# A nanobody interface on ribosomal protein uL23

The starting design was a 122-residue nanobody, modelled against the large ribosomal subunit protein uL23 of Onion yellows phytoplasma. All structures and effects described here are a structural model's predictions, plausible but untested by experiment.

Target: MNKYYDLVKAPIITELTNKLIERQNKYTFKVAKTANKVEIKKALESIFQVKVLSVNTRNVLPQFKRKGKFEGYTSGYKKAICKVAPGQKIEILANE

Starting nanobody: QVQLVESGGGLVQAGASLRLSCAASGSGSDYTTISNGWYRQAPGKQRELVAAISDKFRTENYADSVKGRFTISRDRAKNMVYLQMNSLKPEDTAVYYCNFRYIPRGEEEESWGQGTQVTVSS

Numbering runs sequentially along each chain, without an antibody scheme. The nanobody sat over the target's helix end and loop, S46 to Q49, with binder S35, Y39 and N99 hydrogen bonding to Q49. CDR2 covered target V8 to P11 and F48, while CDR3 reached toward the target's N-terminus. Each mutant was made from, and compared with, the template, meaning the best design so far.

## The CDR1 and CDR2 face

The first mutant, N36E with S54M, was a far poorer predicted binder. Binder N36 had only grazed target Q49, while S54 had lain against target I47 and hydrogen bonded to its backbone. The mutant could not be placed reliably. Either longer side chain may have crowded this surface.

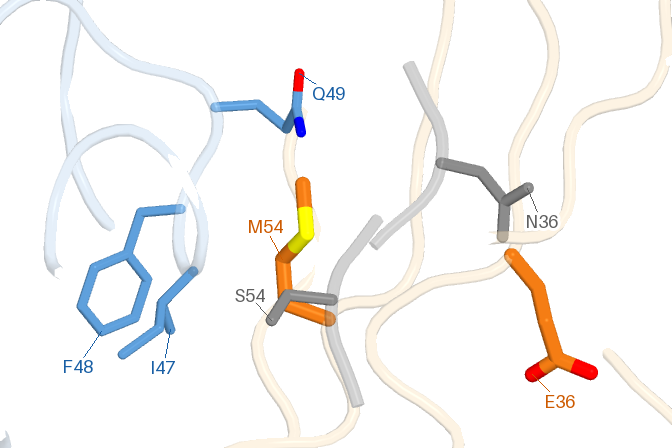
S54M and N36E near target I47, F48 and Q49, with old side chains gray, new ones orange and target residues blue. The close-ups each come from a single predicted structure, whose polar contacts are dashed; the text follows the consensus of the predictions, so the two can differ.

T32I left computed binding about level. This CDR1 threonine had no lasting contact, and isoleucine reached target M1. A chain terminus is often mobile, which may make it a weak foothold. The template was unchanged.

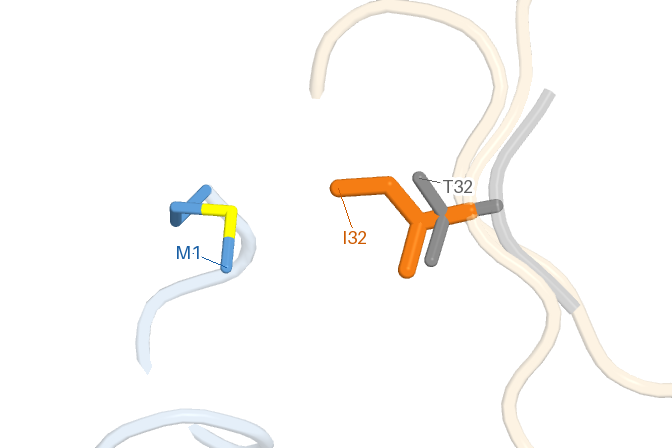
T32I beside target M1.

With A52S and K56W together, the design ranked far worse. In CDR2, A52 had rested on target Q49, and K56 had hydrogen bonded to the backbone of target Y5 and V8. No dependable pose emerged. Tryptophan cannot reproduce lysine's flexible reach to backbone oxygens, although the serine may also have contributed.

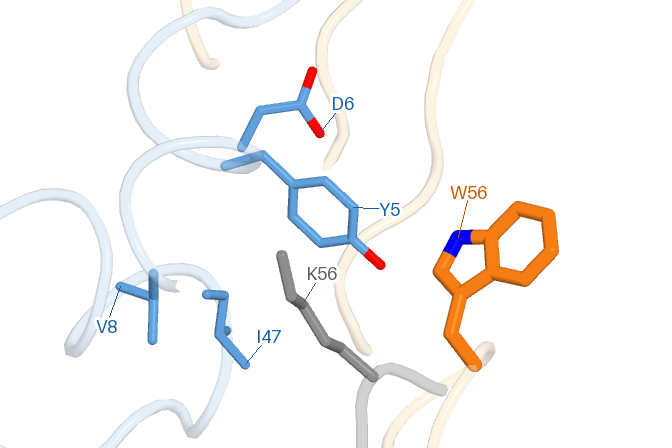
K56W, overlaid on the template's pose, with target Y5, D6, V8 and I47.

## CDR3 and the target's helices

G106D with E108I made a better predicted binder. Binder E108 had hydrogen bonded to target S46, whereas isoleucine nestled against target Y4, K42 and S46. Position 106 barely met the target before or after. Binder R101 gained a hydrogen bond to the target's E45 backbone, and S54 lost its bond to target I47. Covering the tyrosine ring and lysine's hydrocarbon stem plausibly helped, but neither edit was tested alone. Both entered the template.

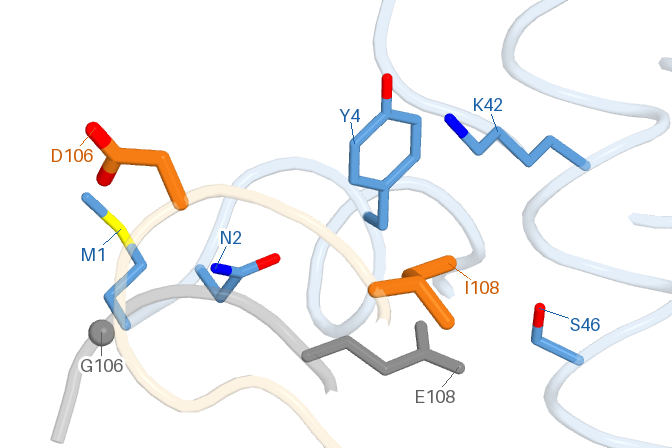
E108I and G106D with target M1, N2, Y4, K42 and S46.

Computed binding went down with D106S and I108M. The serine's backbone formed a hydrogen bond to target N2, but methionine kept only target S46 of isoleucine's partners. Binder S35 and N61 also lost bonds to the target backbone. The flexible methionine may have filled the site less well.

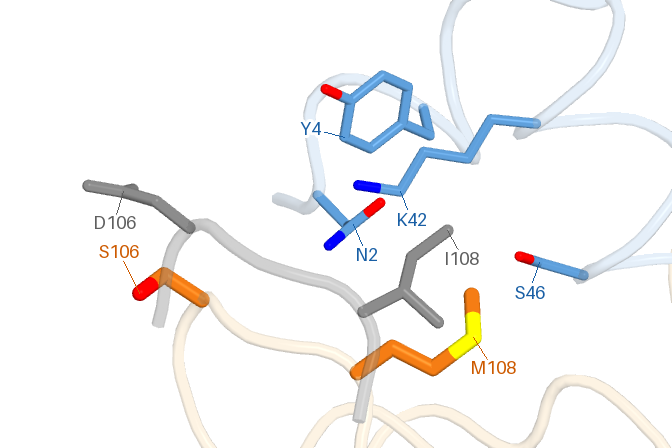
I108M and D106S with target N2, Y4, K42 and S46.

R101Y ranked about the same as the template and was not adopted. Tyrosine gave up arginine's hydrogen bond to the target's E45 backbone but lay along target E45, S46 and Q49, while binder E107 gained a bond to target Y4. These changes apparently balanced.

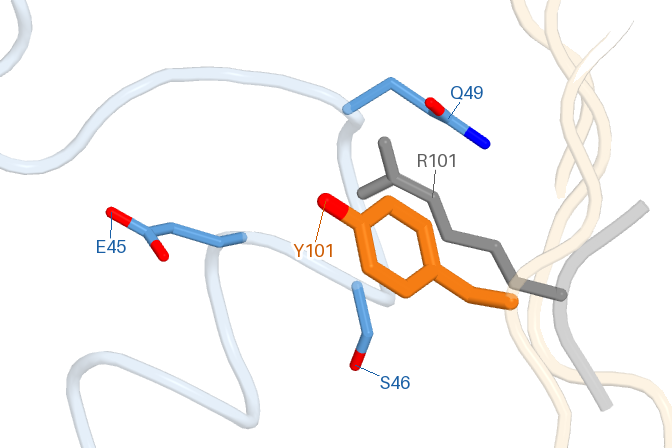
R101Y against target E45, S46 and Q49.

## Around target Y5 and S46 to Q49

The CDR1 edit I34L ranked better and was carried forward. Isoleucine had touched target S46 and I47, while leucine bridged target Y5 and S46. Nearby, binder D55 gained a hydrogen bond to target Y5, and S54 and F57 added packing on target F48 and I47, respectively. Leucine is equally large but branches farther from the backbone, so shape probably made the difference.

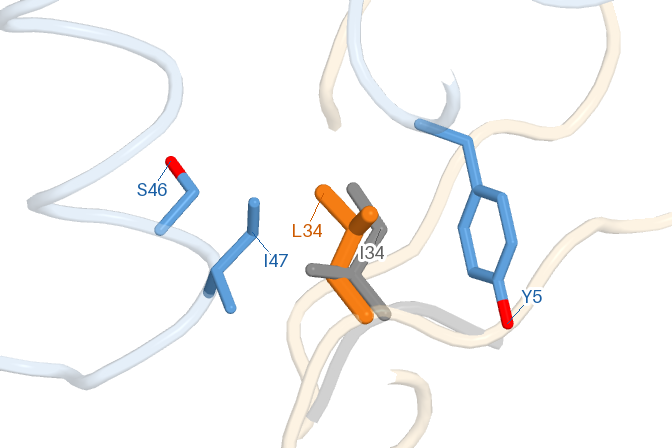
I34L among target Y5, S46 and I47.

S35A combined with K56N sent computed binding sharply down. Binder S35 had hydrogen bonded to target Q49 and the S46 backbone, and K56 to the target's Y5 and V8 backbone. The mutant found no convincing pose. Alanine lacks the hydroxyl and asparagine lacks lysine's reach, so either loss could have been responsible.

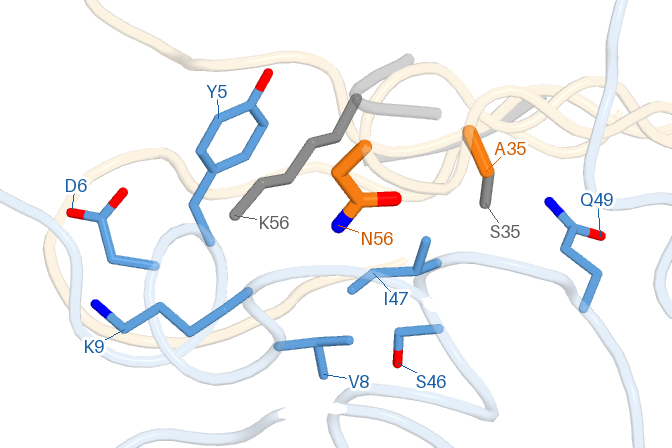
K56N and S35A, overlaid on the template's pose, with target Y5, D6, V8, K9, S46, I47 and Q49.

T32P with A52N yielded a much poorer predicted binder. Binder T32 had by then settled on target Y5, which proline scarcely touched. Asparagine added hydrogen bonds to target Q49 and the I47 and F48 backbone, yet binder S35, S54 and T59 each lost packing. The larger residue may have displaced its neighbours, or proline may have strained CDR1. Extra hydrogen bonds did not guarantee a better design.

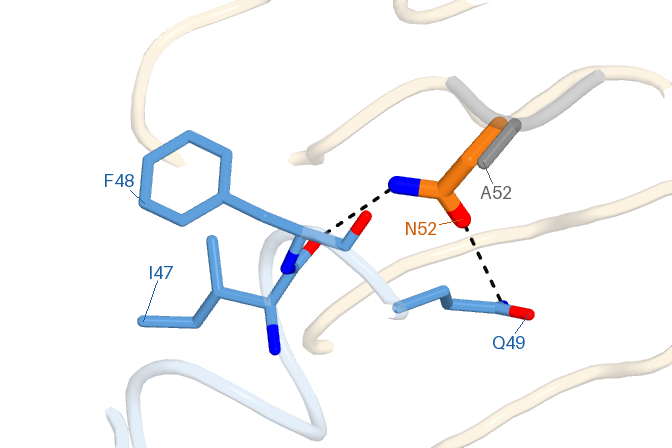
A52N with target I47, F48 and Q49.

## Position 108 and the CDR2 loop

I108W alone ranked far worse. Tryptophan retained target Y4 and S46 but lost K42, while small gains appeared elsewhere. The ring may have fitted awkwardly, though the contacts hardly explain so large a fall.

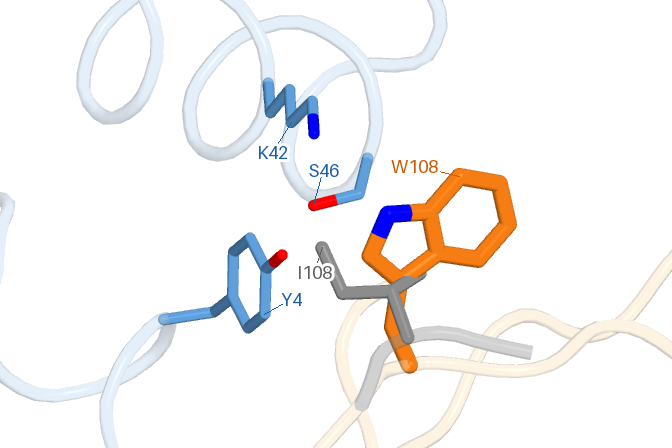
I108W with target Y4, K42 and S46.

Computed binding also dropped steeply with N36D and S54R. Aspartate made no stable contact. Where serine had rested on target I47 and F48, arginine hydrogen bonded to target Q49 and the F48 backbone. Meanwhile, binder L34 lost its packing on target S46, and S35 its bond to that residue's backbone. The long arginine may have pushed CDR1 aside, although the aspartate's share is unknown.

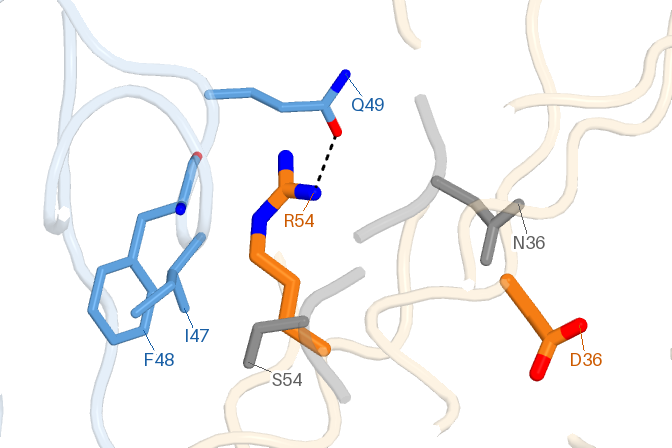
S54R and N36D near target I47, F48 and Q49.

The pair R58N and I108N produced a far poorer predicted binder. Position 58, previously without steady contact, gained a backbone hydrogen bond to target L93. However, binder N108 let go of target Y4, K42 and S46, and D55 lost its bond to target Y5. Losing the nonpolar contact at 108 was a plausible cause.

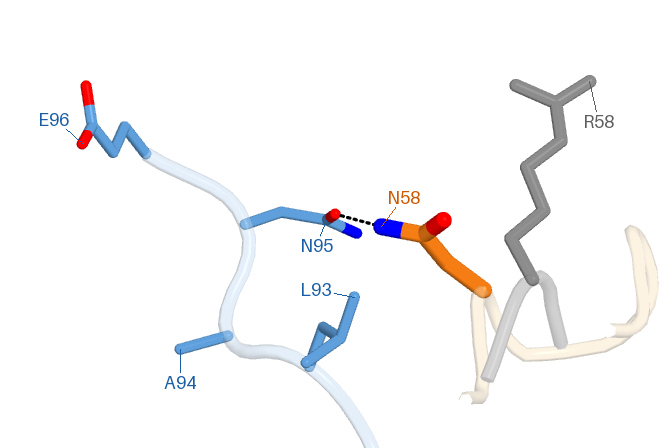
R58N beside target L93, A94, N95 and E96.

S54P with I108Y ranked much worse. Proline kept serine's contacts with target I47 and F48, and tyrosine kept isoleucine's partners while adding target A43. The contacts therefore did not account for the result. Backbone strain from proline or the bulk of tyrosine might have.

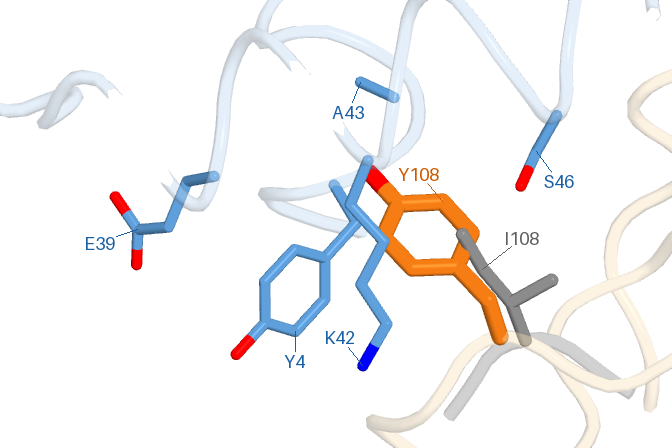
I108Y with target Y4, E39, K42, A43 and S46.

## The target's N-terminal segment and adjoining surface

With I103E in CDR3, computed binding went up. Isoleucine had touched only target N2. Glutamate lay along target N2 to Y4 and hydrogen bonded to the backbone of K3, Y4 and Y5, while binder T32 gained a bond to target N2. The first turn of a helix exposes unpaired NH groups, and the carboxylate probably capped them. This mutant became the template.

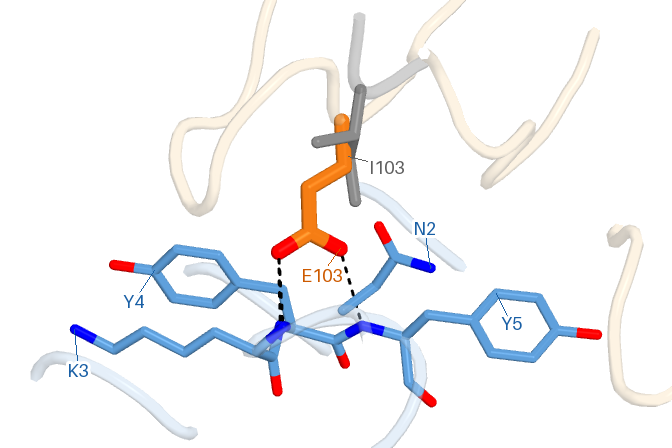
I103E with target N2, K3, Y4 and Y5.

L34V together with A52K was a far poorer predicted binder. Binder L34 had spanned target Y5, S46 and I47, with A52 against target Q49. The model found no trustworthy arrangement for the mutant. Valine may have been too short, lysine too long, or both.

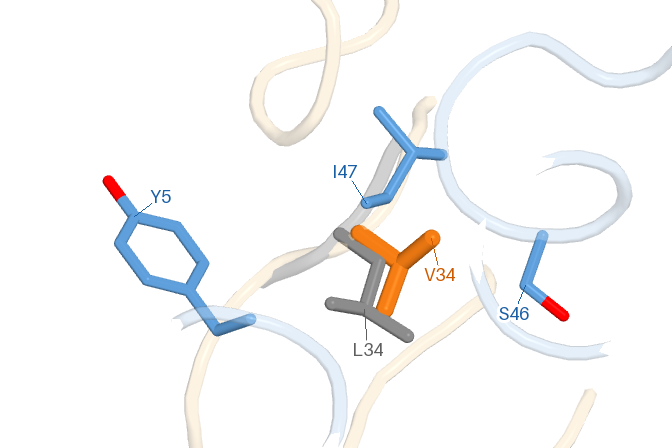
L34V, overlaid on the template's pose, with target Y5, S46 and I47.

The CDR2 edit F57Y ranked worse. Phenylalanine had lain against target V8 to P11, I47 and F48. Tyrosine added a hydrogen bond to the target's V8 backbone but lost K9 and A10. Accommodating the hydroxyl probably shifted the ring in this largely nonpolar site.

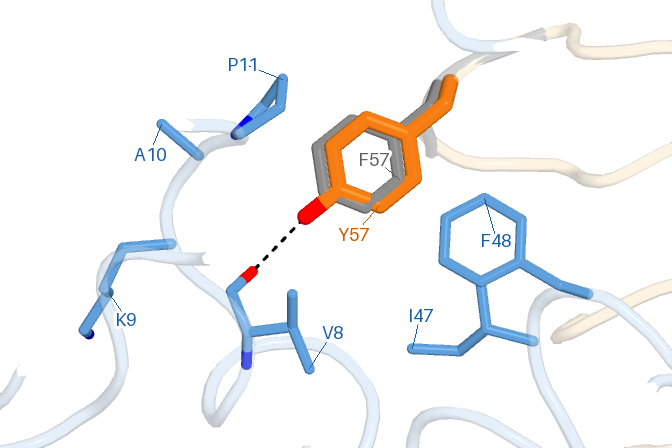
F57Y with target V8, K9, A10, P11, I47 and F48.

N36Q with S54W drove computed binding far down, and the nanobody adopted a different pose. Position 36 now grazed target Y5 instead of Q49. Tryptophan left serine's partner, target F48, and covered target Y5, V8, K9 and I47. The original arrangement may have had no room for the ring.

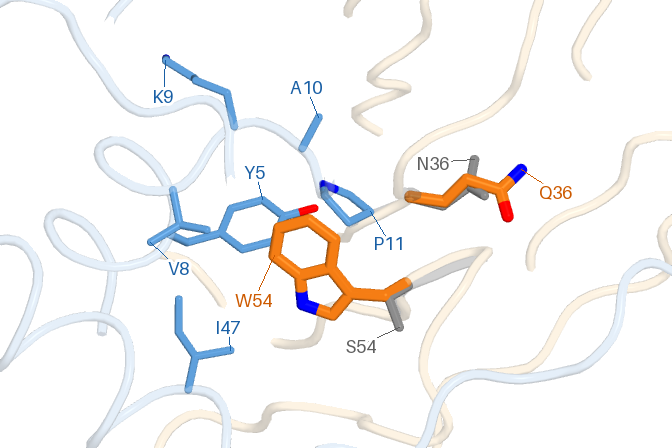
S54W and N36Q, with the template overlaid on the new pose, near target Y5, V8, K9, A10, P11 and I47.

## The resulting interface

The best design carried I34L, I103E, G106D and E108I. It was a far better predicted binder than the starting nanobody, with a confidently modelled interface.

Final nanobody: QVQLVESGGGLVQAGASLRLSCAASGSGSDYTTLSNGWYRQAPGKQRELVAAISDKFRTENYADSVKGRFTISRDRAKNMVYLQMNSLKPEDTAVYYCNFRYEPRDEIEESWGQGTQVTVSS

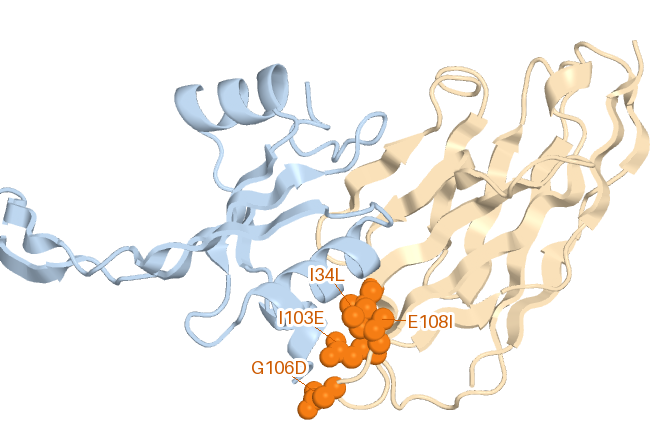
The final complex, with the target pale blue, the binder pale orange and side chains that differ from the start shown as orange spheres.

On this target, the predictions favor a carboxylate at binder position 103 to meet the backbone of the N-terminal helix. They favor leucine at 34 against target Y5, S46 and I47, and phenylalanine at 57 against target V8 to P11, I47 and F48. Isoleucine at 108 suited target Y4, K42 and S46. It arrived with binder D106, which ended up hydrogen bonded to the target's K3 backbone.

The favored polar core keeps binder S35, Y39 and N99 around target Q49, with binder K56 and N61 reaching the target backbone. Binder positions 32 and 101 tolerated isoleucine and tyrosine, respectively, without gain.

The predictions disfavor tryptophan at 108 and tyrosine at 57. They also suggest keeping binder 52 and 54 small and retaining N36, although these positions were changed only in pairs. New hydrogen bonds that cost existing packing generally brought no predicted benefit.